Tuning a nanobody against a DUF6922 domain-containing protein

The starting design is a nanobody that rests mainly on helices of a DUF6922 domain-containing protein from Candidatus Shapirobacteria, using CDR2 and nearby framework. All structures and outcomes here are model predictions, and experiments could tell a different story. Numbering is sequential along each chain.

Target: MGLPKFFQSCFPSYDLTRLNIKKDKNLIVTQILNFGTEKEIEWLGKNYSQEEIEEVVRFPISGMWMKSVLLYWLNIFGIKISQNNLGKAIINLNSI

Starting nanobody: EVQLVESGGGLVQAGGSLRLSCVASGIISSSGAMAWYRQPPGNERDWVATIISSLKWYADSVKGRFTVSRDNAKNTLYLQMNSLEPEDTATYYCWDNDNQIWGQGTLVTVSS

Co-folded model of the target and the binder:
Amino acid sequence: MGLPKFFQSCFPSYDLTRLNIKKDKNLIVTQILNFGTEKEIEWLGKNYSQEEIEEVVRFPISGMWMKSVLLYWLNIFGIKISQNNLGKAIINLNSI
Amino acid sequence: EVQLVESGGGLVQAGGSLRLSCVASGIISSSGAMAWYRQPPGNERDWVATIISSLKWYADSVKGRFTVSRDNAKNTLYLQMNSLEPEDTATYYCWDNDNQIWGQGTLVTVSS
Repeated sequence: MGLPKFFQSCFPSYDLTRLNIKKDKNLIVTQILNFGTEKEIEWLGKNYSQEEIEEVVRFPISGMWMKSVLLYWLNIFGIKISQNNLGKAIINLNSI
Repeated sequence: EVQLVESGGGLVQAGGSLRLSCVASGIISSSGAMAWYRQPPGNERDWVATIISSLKWYADSVKGRFTVSRDNAKNTLYLQMNSLEPEDTATYYCWDNDNQIWGQGTLVTVSS
């Protein structure tokens, strides 16, 4: 099952028709939280439970997060993570 | 220029209920995130609940007991607090993400 076309800006390097809401949950949640507008975030809340979204923020995918965005969502959910884990999650442009 | 004013705090016995209000004195985006936080005596400010558009998210400690809501016509954010426990004792703050502002807080004291 692919995502609606209006999500393409959240997934600039992905083929939306190949993303699966169940199998690709961590990626989909991460990208929408980083790049989504209210419309995409509202869709996220309708398709995933709060607990599922919190889990993605609590165990952030390495190298996938803008720092200010991750800090925002950590604060929204009241989640604390170590500085080491925060650092591993942040997009490292020098590795490109 | 936007100001947030909380009200509705007070002293209540465990098991009781209170409804907090947060009135905005300026333009609030109906699309922006607003939240309730609380600061227990001697502790850091903790997240309680967030409303974004139609989504409502809650801290684990308050799920099933607290309900956040918004009345856009009145520029007011609400927090309905039921089944209050002594651990809910705190100063409760309203937060508006778009304007990056806090209210001044309203004290809730839950006695056993």

In CDR2, Ser53 and Ser54 hydrogen-bond to target Glu42, while Thr50, Ile52, Leu55 and Trp57 cover a largely hydrophobic patch that includes target Ile41, Trp73, Ile76 and Phe77. Framework Trp47 adjoins that patch, and CDR3 Asn97 meets target Tyr72. Each design is compared with the reference, the best one so far.

I52L + D98E gives a better predicted binder and becomes the reference. Binder Leu52 lies against target Trp73, as isoleucine did. In CDR3, Asp98 had no steady contact, whereas the longer Glu98 just reaches target Tyr72. Some framework contacts are lost too, so the interface does not clearly explain the gain.

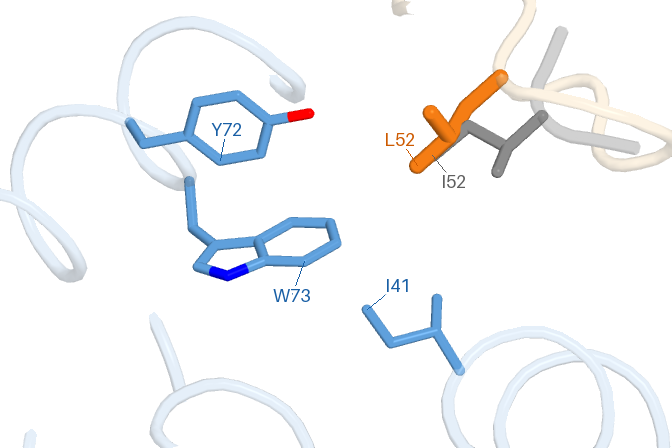
I52L near target Ile41, Tyr72 and Trp73, with the old side chain gray, the new one orange and target residues blue. In every panel, a dashed line is a polar contact in that particular model; the text follows the consensus of the predictions, so the two can differ.

L52I + L55V is expected to hurt. Binder position 52 keeps its contact with target Trp73, but Val55 loses target Ile41, retaining only Glu42 and Gly45. Valine may be too short to span this stretch of helix.

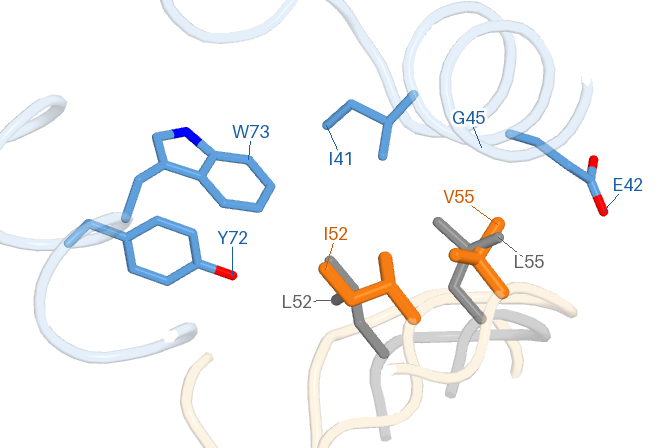
L55V and L52I with target Ile41, Glu42, Gly45, Tyr72 and Trp73.

With S53H + S54A + W57T, predicted binding is much poorer, and the nanobody cannot be placed reliably. The serines had donated hydrogen bonds to the target's acidic side chains, and Trp57 had covered target Gln50, Trp73, Ile76 and Phe77. Losing either the hydroxyls or the ring could be responsible.

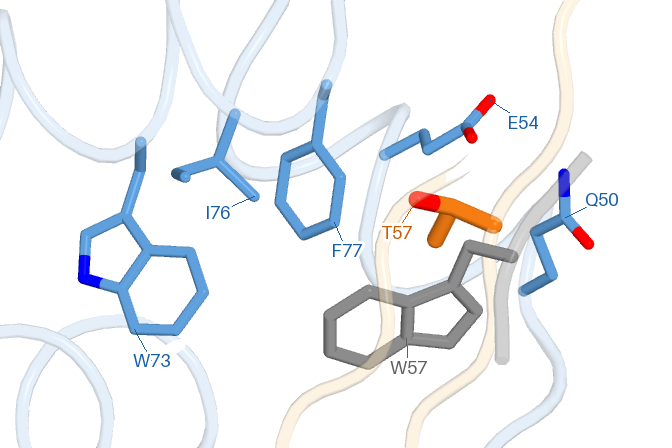
W57T beside target Gln50, Trp73, Ile76 and Phe77.

T50S + W57Y is predicted to stabilize the complex, and both changes are kept. Binder Ser50 preserves threonine's hydrogen bond to the backbone of target Ile76. Tyr57 holds target Gln50 and Phe77 but gives up Trp73 and Ile76. Meanwhile, binder Asn97 gains a hydrogen bond to the backbone of target Tyr72, and Glu98 settles against that residue. Smaller side chains may let CDR3 seat better.

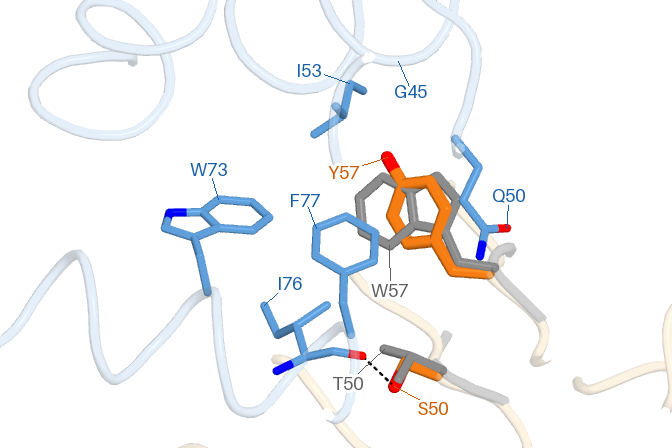
W57Y and T50S near target Gln50, Trp73, Ile76 and Phe77.

S53K + S54E + L55F is expected to be a far weaker binder, with no dependable binding position. Lysine might seem suited to target Glu38 and Glu42, but it replaces a compact hydrogen-bond donor. Binder Glu54 also brings negative charge toward target Glu42, and Phe55 adds bulk, so there are several suspects.

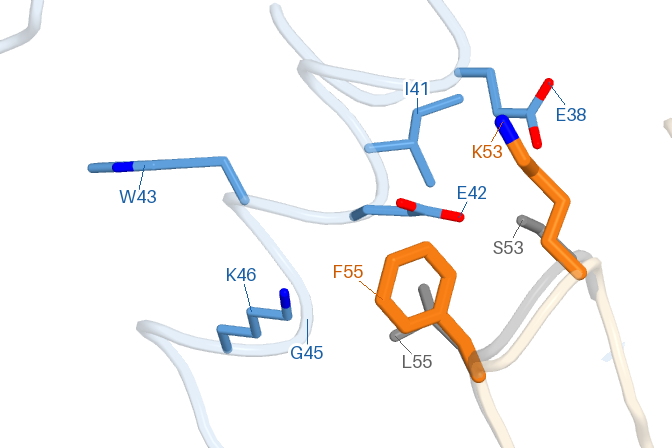
L55F and S53K laid onto the earlier design's pose, with target Glu38, Ile41, Glu42 and Gly45.

L55F + E98I is predicted to be strongly deleterious, leaving the arrangement of the complex uncertain. Binder Leu55 had fitted over target Ile41, Glu42 and Gly45, where a rigid ring may not fit. Isoleucine also cannot supply Glu98's hydrogen bond to target Tyr72.

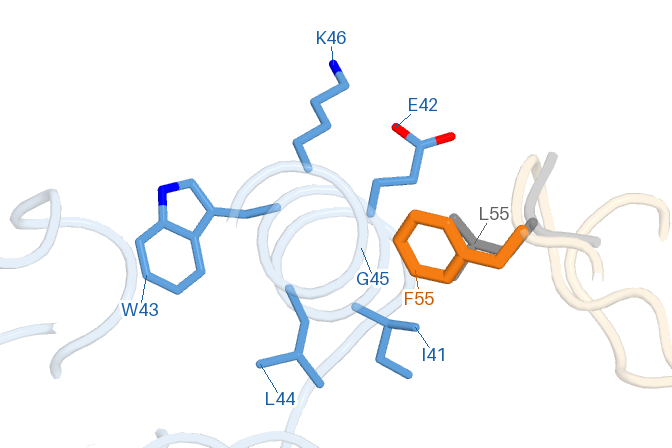
L55F beside target Ile41, Glu42 and Gly45.

G32S + S50T + Y57W makes a poorer predicted binder. In CDR1, Ser32 finds no steady partner, just like glycine. Thr50 keeps its bond to target Ile76, and Trp57 regains target Trp73 and Ile76, but CDR3 loses its hydrogen bonds to target Tyr72. Broader contact from one residue may come at another loop's expense.

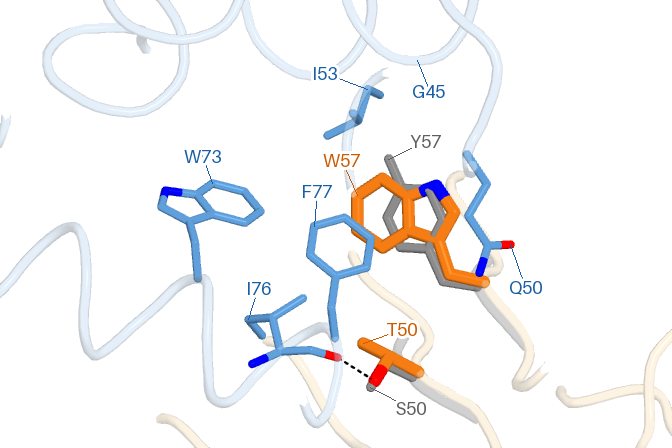
Y57W and S50T near target Gln50, Trp73, Ile76 and Phe77.

S53G + Y57K + N97F is expected to hurt badly, and no trustworthy complex emerges. It removes the hydroxyl bonded to target Glu38 and Glu42, the ring against target Phe77, and the amide facing the backbone of target Tyr72. Their separate costs cannot be told apart.

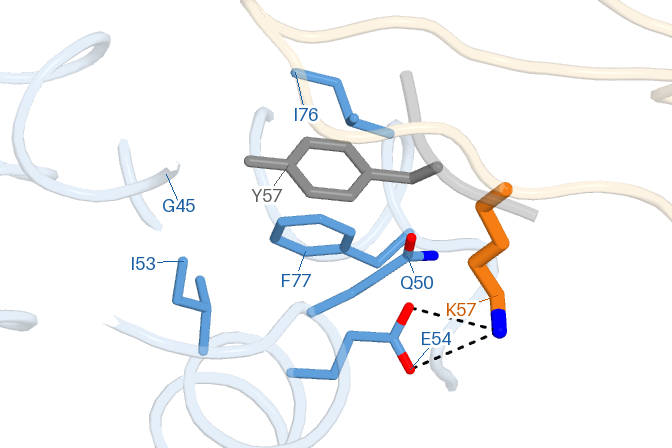
Y57K with target Gln50, Ile76 and Phe77.

For S50T + L52M, the prediction is a much weaker binder whose placement is unclear. Earlier designs docked with Thr50, so suspicion falls on the longer, more flexible methionine replacing leucine against target Trp73, or on the combination.

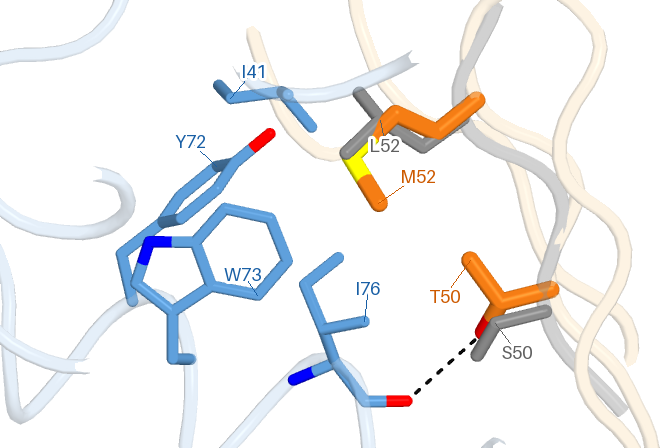
L52M and S50T near target Trp73 and Ile76.

K56Y + E98L is predicted to be neutral, and the reference stays. Binder position 56 only grazes target Gln50 either way. Leu98 lets go of target Tyr72, and Asn97 loses its hydrogen bond, but new contacts from binder Ala33 and Trp47 may compensate. Glu98 looks dispensable, which points toward Phe55 as the problem in L55F + E98I.

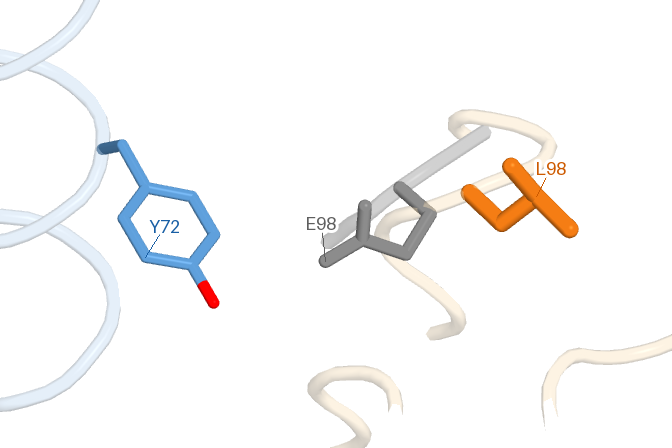
E98L beside target Tyr72.

G32L + L52I is expected to help, and this becomes the reference. Binder Leu32 reaches target Glu38, which glycine did not hold steadily, probably using the carbon portion of the glutamate as a nonpolar surface. Ile52 stays against target Trp73, and binder Asn97 adds contact with target Ile76.

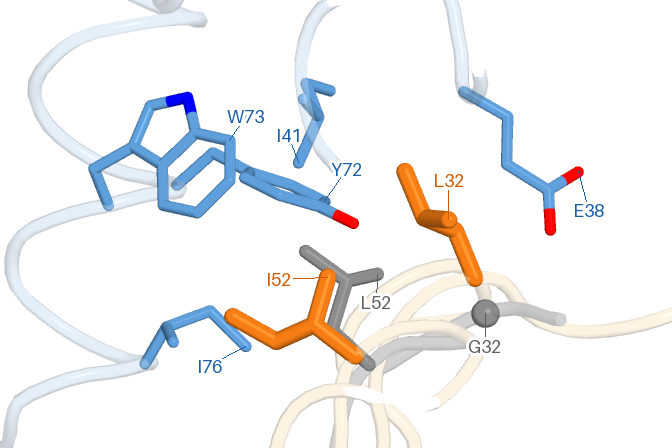
L52I and G32L with target Glu38, Trp73 and Ile76.

L32S + S50T is predicted to destabilize the complex greatly. Binder Ser32 loses target Glu38, although neighbouring Ser31 picks it up. Thr50 keeps the same contacts as serine, yet binder Ala33 leaves target Ile76 and Asn97 loses its bond to target Tyr72. Threonine's extra methyl may shift the nearby loops.

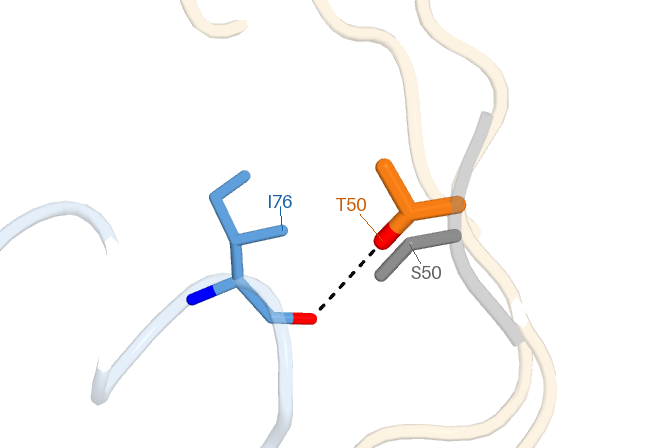
S50T beside target Ile76.

Y57F + N97L is a poorer predicted binder. Both new side chains keep their neighbours and add another, target Ile76 for Phe57 and target Asn75 for Leu97. However, leucine loses the hydrogen bond to the backbone of target Tyr72, and binder Ser54 loses its bond to target Glu42. The added nonpolar contact apparently does not cover those losses.

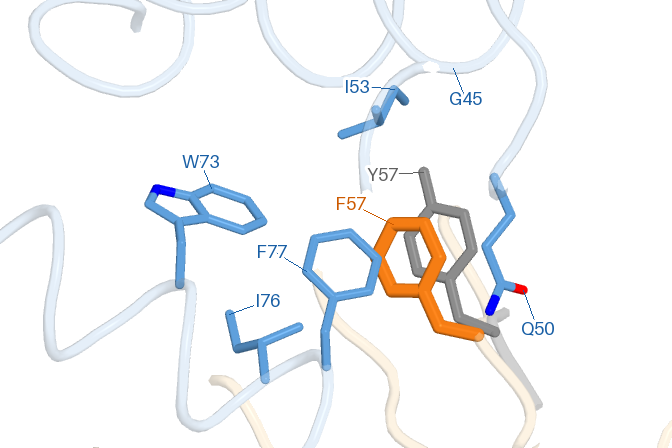
Y57F with target Gln50, Ile76 and Phe77.

L32S + I52L is predicted to be deleterious. Binder Leu52 keeps target Trp73, but Ser32 again misses target Glu38, and Asn97 loses both its bond to target Tyr72 and its contact with target Ile76. The smaller drop than with L32S + S50T is consistent with a cost for Thr50.

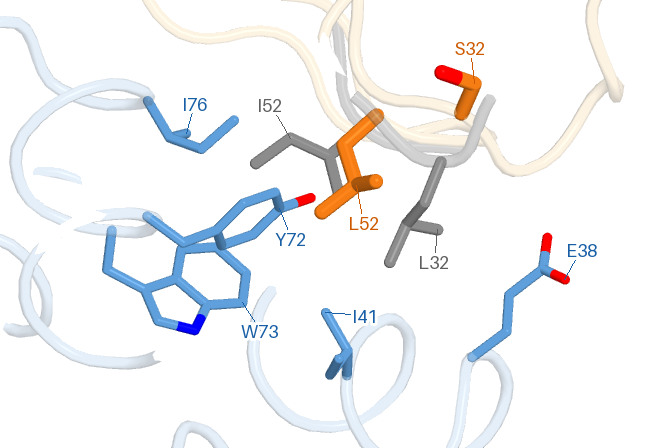
I52L and L32S near target Glu38, Tyr72, Trp73 and Ile76.

S30R + A33G + I52V is expected to be a stronger binder and takes over as the reference. In CDR1, Arg30 forms a salt bridge with target Glu38, where serine had no steady contact. Gly33 trades alanine's contact with target Ile76 for a backbone hydrogen bond to target Tyr72, while Val52 touches both target Trp73 and Ile76. Charge pairing and a closer fit could both contribute.

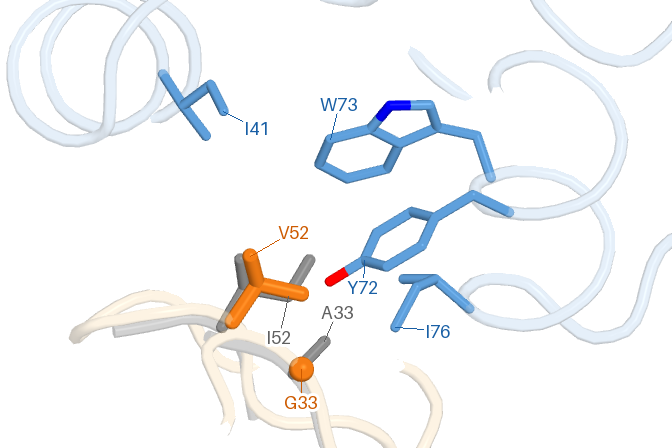
I52V and A33G with target Tyr72, Trp73 and Ile76.

S53T + Y57L + N97D is predicted to destabilize the complex severely, with no reliable docking. Though modest-looking, these changes add a branch beside target Glu38 and Glu42, remove the ring at target Phe77, and replace an amide with an acid that cannot donate a hydrogen bond to the target backbone.

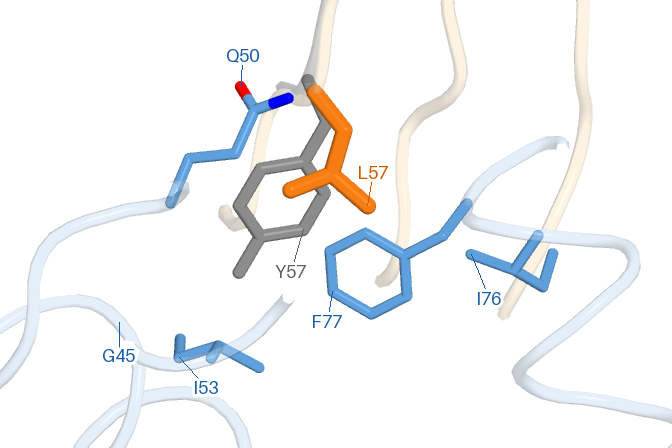
Y57L beside target Gln50, Ile76 and Phe77.

The best design overall carries S30R + G32L + A33G + T50S + I52V + W57Y + D98E. It is a far better predicted binder than the start, with a confidently modelled interface.

Final nanobody: EVQLVESGGGLVQAGGSLRLSCVASGIISRSLGMAWYRQPPGNERDWVASIVSSLKYYADSVKGRFTVSRDNAKNTLYLQMNSLEPEDTATYYCWDNENQIWGQGTLVTVSS

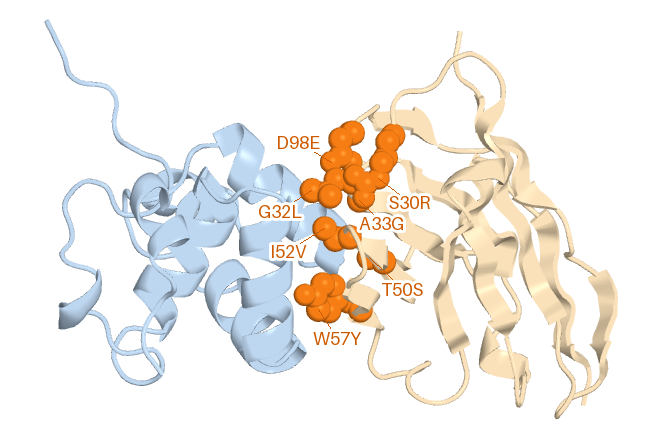
The whole final complex, target pale blue and binder pale orange, with side chains that differ from the start as orange spheres.

Because changes came in groups, individual preferences are inferences. At the target's acidic Glu38 and Glu42, the predictions favor binder Arg30 for charge pairing, Leu32 for packing, and small hydroxyls at 53 and 54. Over the hydrophobic patch, they favor Ser50 at the Ile76 backbone, a compact branched side chain at 52 against Trp73, leucine at 55 over Ile41 and Gly45, and tyrosine at 57 against Gln50 and Phe77. Target Tyr72 suits hydrogen bonds from binder Gly33 and Asn97. The unchanged framework adds Trp47 against the patch, plus salt bridges from Glu44 and Lys63 to target Lys80 and Glu51, respectively.

Binder positions 56 and 98 appear more forgiving. The predictions argue against replacing Ser53, Ser54 or Asn97, resizing Leu55, losing the ring at 57, or introducing serine at 32, threonine at 50 or methionine at 52.